Editing a nanobody against a Streptomyces DUF2470 protein

A tryptophan on one of the target's strands is the most distinctive residue at this site, a largely nonpolar surface bordered by a helix and several loops. The target is a DUF2470 domain-containing protein from Streptomyces, and the binder is a nanobody. Nothing here is measured: both the structures and the effects on binding are computed.

Target sequence: MCGGPAHAGPPPRTERRHVMPRPTLPSSHMDAEAAAWATVLVHRHLMHAIVRVPTGQWLVQHEPHGSVQLLEGPADVLDLAATIQRQLRTARPDSR

Starting nanobody: EVQLVESGGGLVQPGGSLTLSCAASGFTFSSNFMAWYRQAPGKKRELVAGISTGGGAAYMDSVKGRFTISRDNAKNSVYLQMNSLRAEDTAVYYCARLYSAERASIGFFDSWGQGTLVTVSS

Numbering runs sequentially along each chain and follows no antibody scheme. Edits are always in the nanobody and are made on the reference, meaning the best design so far.

The first design makes A57Y in CDR2, where the alanine only grazes target V68. It comes out behind in the prediction. The complex cannot be placed reliably, so lack of room for a tyrosine is only a guess.

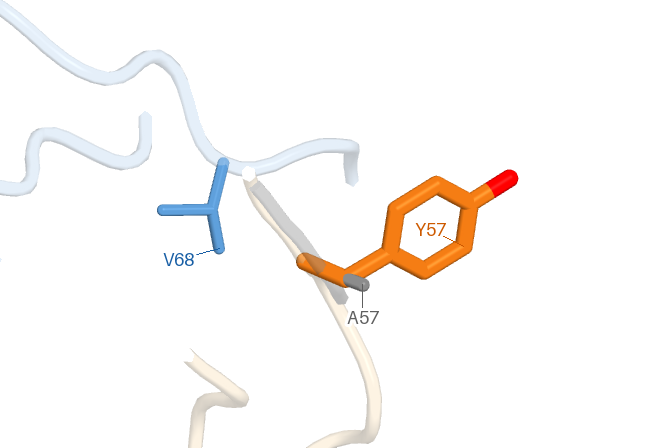
A57Y beside target V68, with the old side chain in gray, the new one in orange and target residues in blue. Dashes in these pictures mark polar contacts in a single prediction; some don't hold up in repeat predictions, and the text doesn't count them.

F109L replaces a CDR3 ring that rests on target P54. The prediction is about level, and the reference stays. The leucine keeps no consistent contact, which suggests that the ring's contact with the proline contributes little.

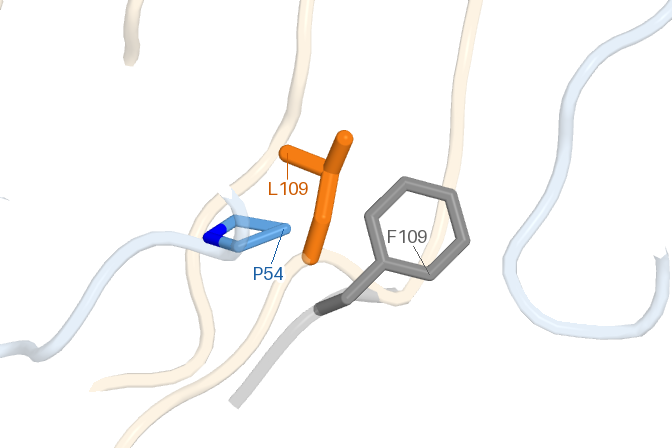
F109L beside target P54.

Next, F33L is paired with S52E. In CDR1, F33 covers target A49, V51 and L59, while S52 in CDR2 hydrogen bonds to target Q61. The pair is expected to hurt, and the binding mode becomes uncertain. Either the lost ring or the added charge could be responsible.

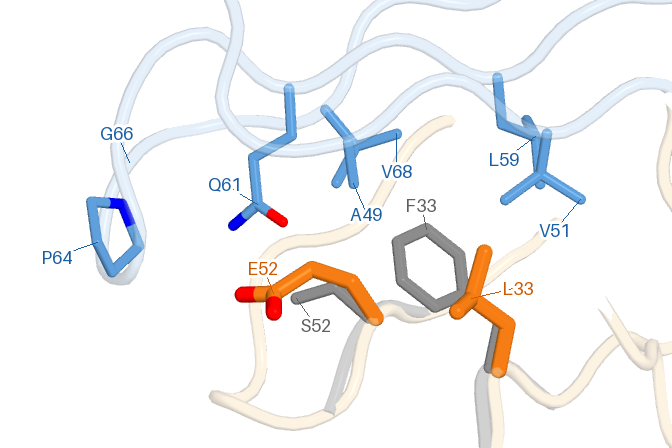
F33L and S52E with target A49, V51, L59 and Q61.

L98A and A101S both fall in CDR3, where L98 lies against target V51 and V53, and A101 against target I50. The design comes out about even and is not kept. A98 only brushes target V51 and S101 has no lasting partner, but nanobody F109 picks up target V53, perhaps compensating.

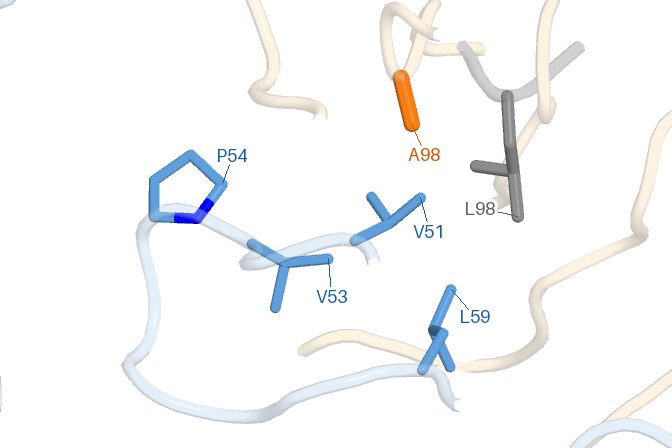
L98A with target V51, V53, P54 and L59.

G56W with A57V enlarges two CDR2 residues that lightly touch target V68, with the glycine also skimming target G66. This comes out behind in the prediction. With no dependable model of the complex, I cannot tell whether the large indole or the branched valine is the problem.

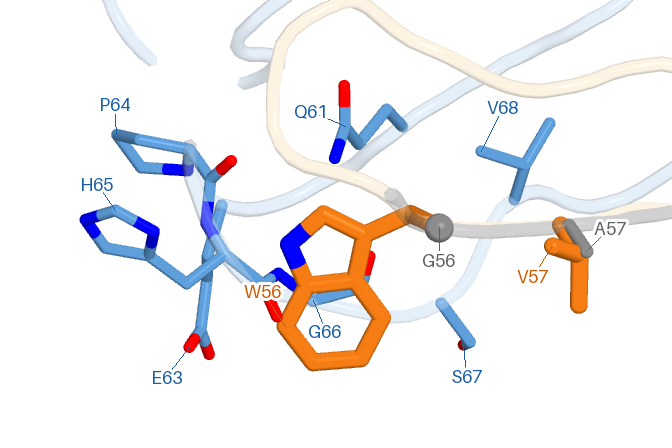
G56W and A57V with target H65, G66, S67 and V68.

G56F changes only that glycine beside target G66 and V68. It is expected to help and becomes the reference. The ring lies along target H65, G66 and S67. The nanobody shifts, losing the hydrogen bond from its S52 to target Q61 and the contact between its L98 and target V53. A loop with a central glycine offers exposed backbone for a flat ring to cover, which plausibly outweighs those losses.

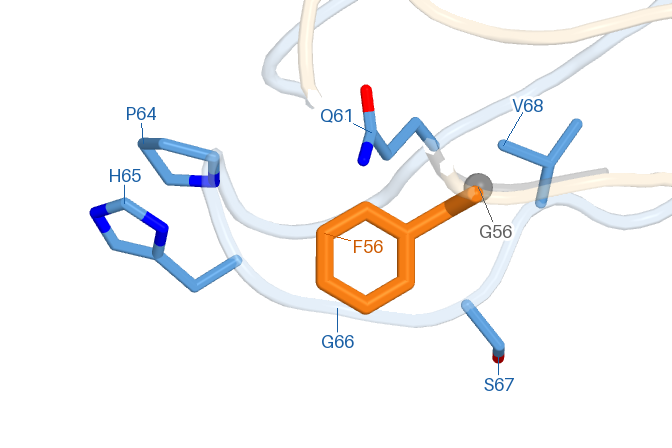
G56F with target H65, G66 and S67.

S52T and F56L follow. The serine now just reaches target Q61 and V68, while F56 covers the target loop from H65 to S67. The design falls far behind in the prediction, with no settled orientation. Leucine may be a poor substitute for a flat ring, or threonine's extra methyl may crowd its neighbors.

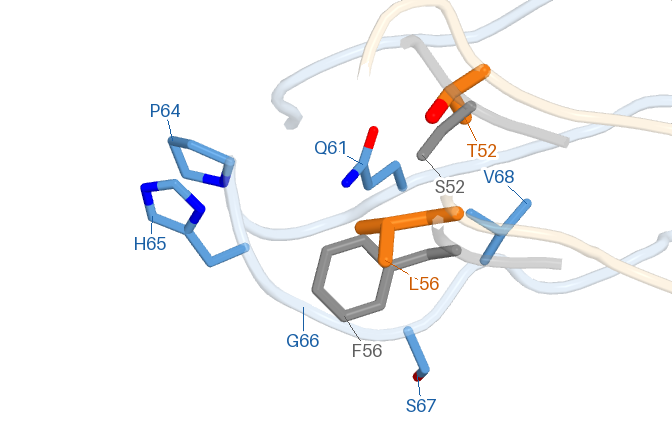
F56L and S52T with target Q61, H65, G66, S67 and V68.

A58S and Y59F alter a CDR2 alanine sitting on target V68 and a tyrosine that skims target L70. Together they are expected to hurt badly, and no reliable complex emerges. A hydroxyl facing valine could be costly, although removing the tyrosine's hydroxyl may matter too.

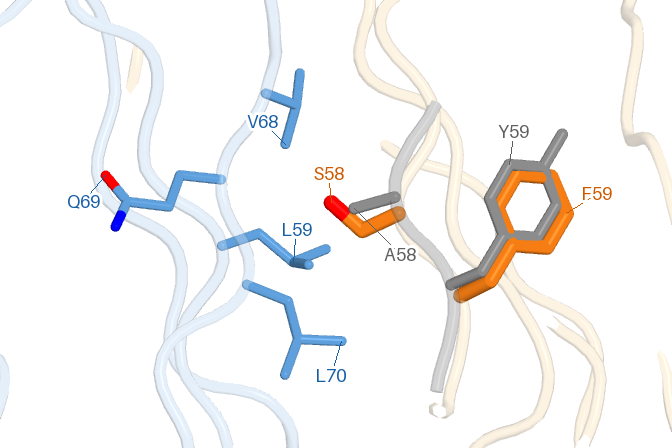
A58S and Y59F with target V68 and L70.

S52M and S105V replace two serines, the first lightly touching target Q61 and V68, the second in CDR3 without a regular target partner. This comes out far behind in the prediction and cannot be placed with confidence. Methionine may be too long for its spot, but the edits are not separated.

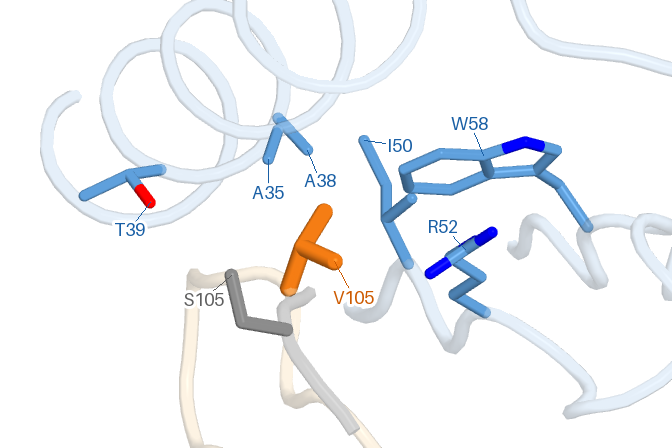
S105V with target A35, I50, R52 and W58.

A101I comes with I106S in CDR3. In the current reference, A101 has no stable target contact and I106 only grazes target R52. The pair comes out ahead in the prediction, and both edits join F56 in the reference. The nanobody repositions, with I101 against target W58 and S106 making no sustained contact. Nonpolar packing on the tryptophan is one possible reason, and removing a poorly buried isoleucine is another.

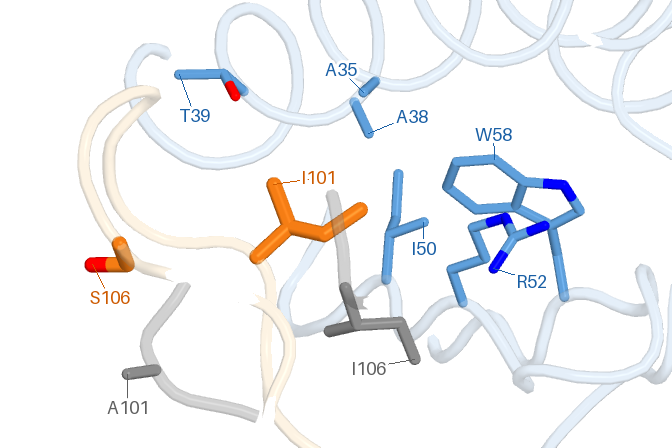
A101I and I106S with target I50, R52 and W58.

F33L with F56R exchanges two rings, the first on target A49, V51 and L59, the second on target H65, G66 and S67. The predicted effect is to hurt severely. No trustworthy arrangement remains, possibly because two separate patches lose their aromatic cover at once.

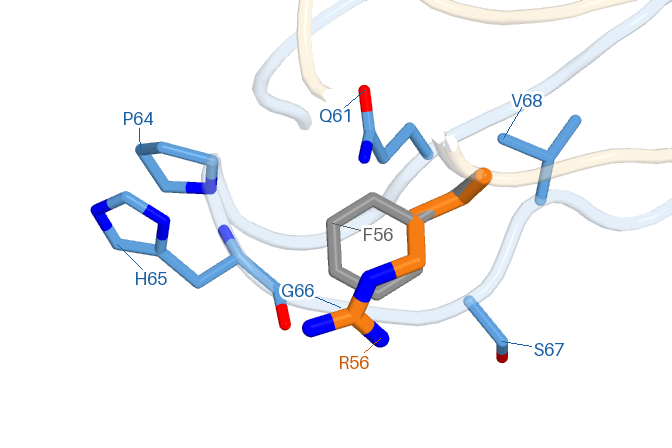
F56R with target H65, G66 and S67.

L98I moves the branch point of the side chain that meets target V51. It comes out behind in the prediction. I98 reaches target V51 and V53, and nanobody Y99 gains target A49 and V51. However, the binder shifts: its F33 leaves target L59, and its framework residues Y37 and L47 leave target V53. The local gains seem to cost a better fit elsewhere.

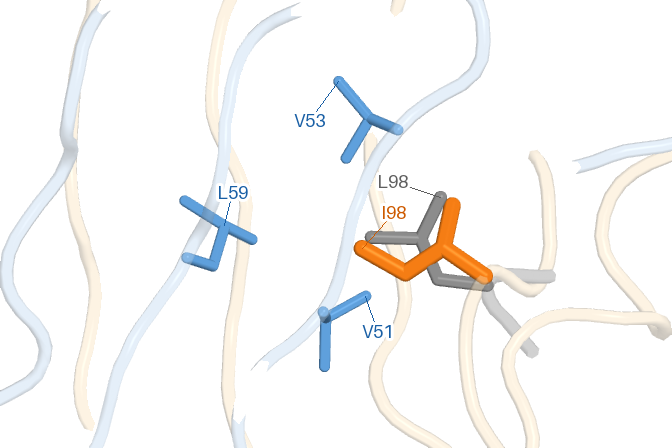
L98I with target V51, V53 and L59.

F33M puts a flexible chain in place of the ring over target A49, V51 and L59. It is expected to hurt greatly. In a shifted complex, methionine keeps target V51 and L59 and trades A49 for V68, while nanobody E102 gains target V42. Since this edit stands alone and plenty of contact remains, the ring's rigid, flat shape probably matters beyond simple hydrophobicity.

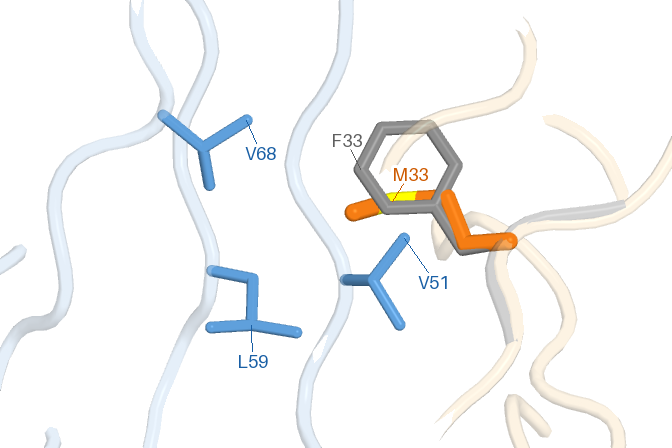
F33M with target V51, L59 and V68.

I101F enlarges the residue resting on target W58. The prediction is essentially unchanged, so isoleucine stays. The phenylalanine contacts target A35, A38, I50 and W58 and forms a backbone hydrogen bond with I50, while nanobody E102 gains target V42. These added contacts do not explain the flat result.

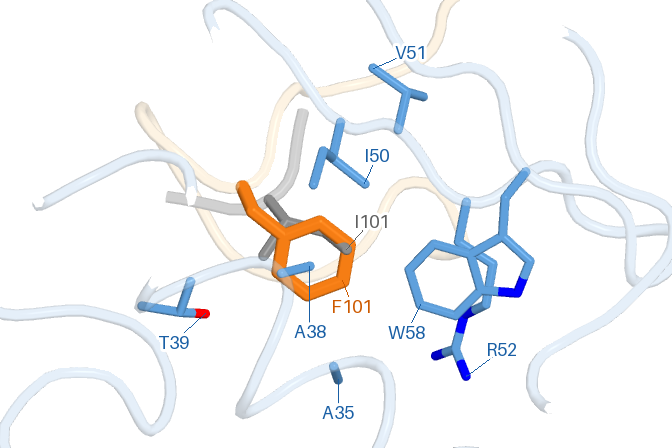
I101F with target A35, A38, I50 and W58.

I101Q puts a polar side chain at the same spot against target W58. It also comes out level and is not adopted. The binder moves, and glutamine finds no persistent partner. Packing on the tryptophan therefore looks dispensable, which cautions against crediting the earlier gain to A101I alone.

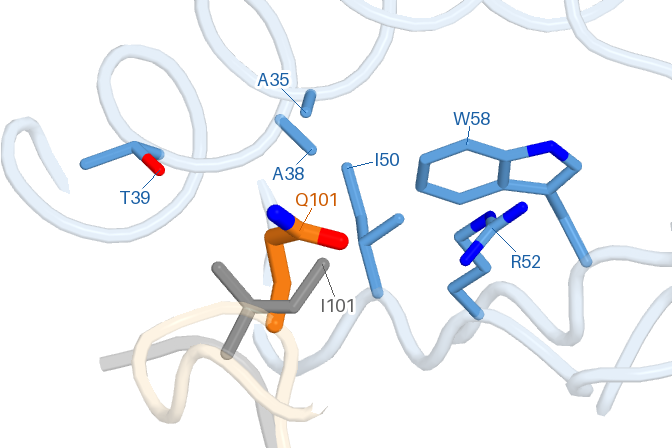
I101Q with target I50 and W58.

S100E and E102R change the flanking CDR3 residues, which lightly touch target V51 and T39 respectively. The pair is expected to help, and both edits enter the reference. E100 now lies against target A49 and R102 against target V42, and nanobody I101 gains target I50. These partners are nonpolar, so the benefit may come from the side chains' carbon segments and a better seated loop rather than from charge pairing with the target.

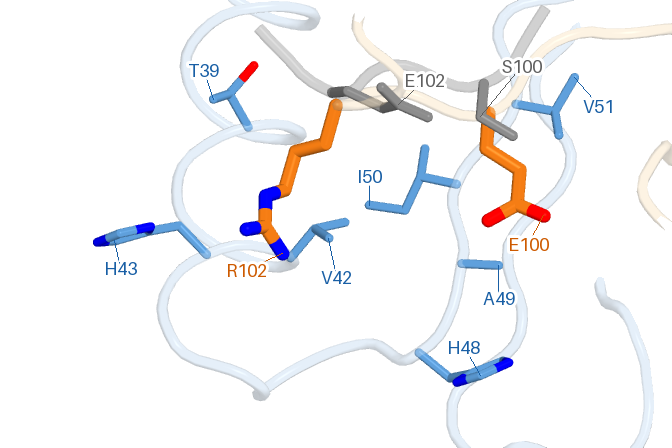
S100E and E102R with target T39, V42, A49 and V51.

G50F adds a ring at a CDR2 glycine that just meets target L59. It comes out far behind in the prediction, leaving the binding geometry unresolved. A glycine already this close to the target may have no space for a large side chain.

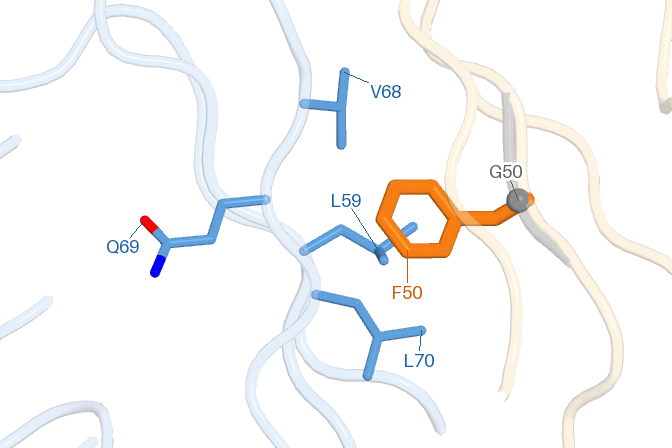
G50F with target L59, V68 and L70.

S52L and R102Y replace the serine skimming target Q61 and V68 and the arginine on target V42. They are expected to hurt heavily, and the complex is again uncertain. Crowding at nanobody position 52 would fit all the replacements tried there, but losing the arginine could also contribute.

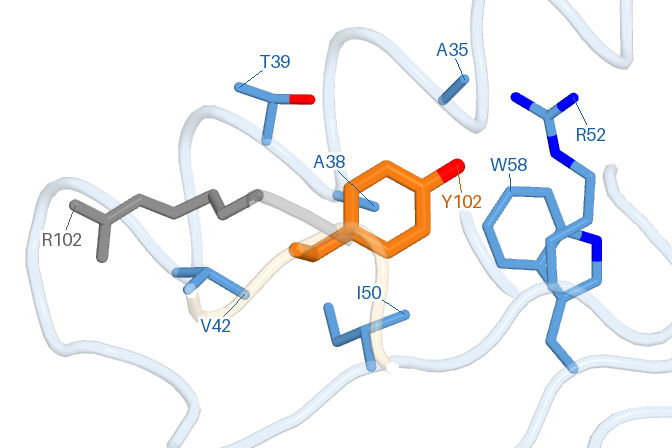
R102Y with target A38, T39 and V42.

F33L with R102E removes the ring from target A49 and V51 and restores glutamate at the position touching target V42. This lands far behind in the prediction, without a credible placement. Losing the ring is a likely contributor given F33M, though the charge reversal may add to the damage.

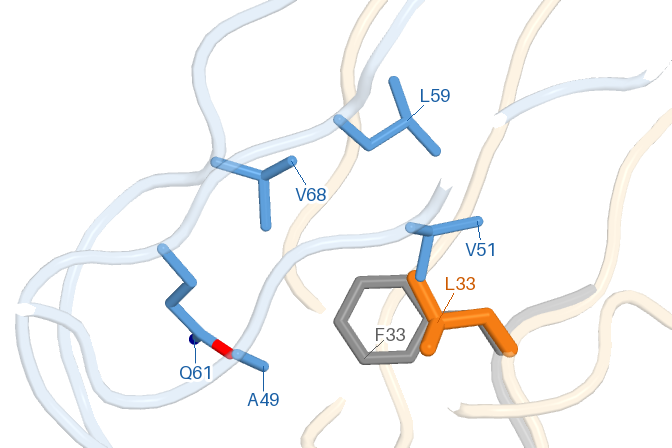
F33L with target A49, V51 and L59.

The best design overall carries G56F, S100E, A101I, E102R and I106S. It comes out far ahead of the start in the prediction, and its interface is modelled with confidence.

Final nanobody: EVQLVESGGGLVQPGGSLTLSCAASGFTFSSNFMAWYRQAPGKKRELVAGISTGGFAAYMDSVKGRFTISRDNAKNSVYLQMNSLRAEDTAVYYCARLYEIRRASSGFFDSWGQGTLVTVSS

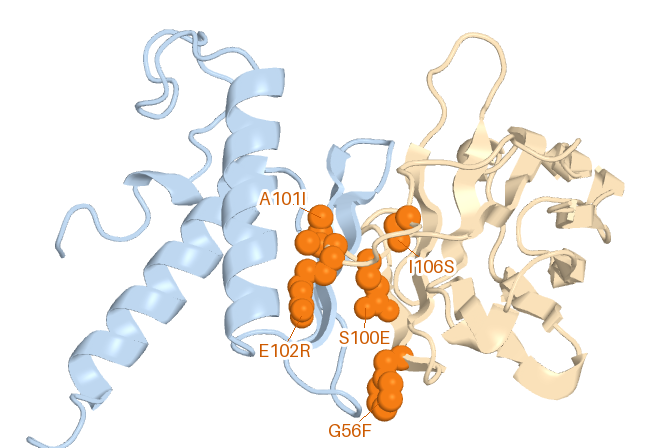
The whole final complex, with the target in pale blue, the nanobody in pale orange and side chains that differ from the start as orange spheres.

The predictions favor two phenylalanines on the binder: F33 over target A49 and V51, and F56 along the target loop from H65 to S67. Single edits support both. The binder's A58 on target V68 and L98 on target V51 add nonpolar contact. Its framework takes part too, with Y37 on target V53 and T55, L47 on target V53 and Q57, and M60 on target Q57 and L70. Nanobody D61 sits near target E72, a possible repulsion that remains untested.

In CDR3, the predictions favor the long side chains of E100 and R102 together, reaching target A49 and V42. Between them, I101 contacts target A38, T39, I50 and W58 and shares a backbone hydrogen bond with I50, yet phenylalanine and glutamine do about as well there before the flanking edits. Binder position 109 also tolerates leucine.

The predictions argue against removing either key ring, placing large aromatics at binder positions 50 or 57, or using isoleucine at 98. They also lean toward keeping the binder's small S52 and A58 along with Y59, although that evidence comes only from paired edits.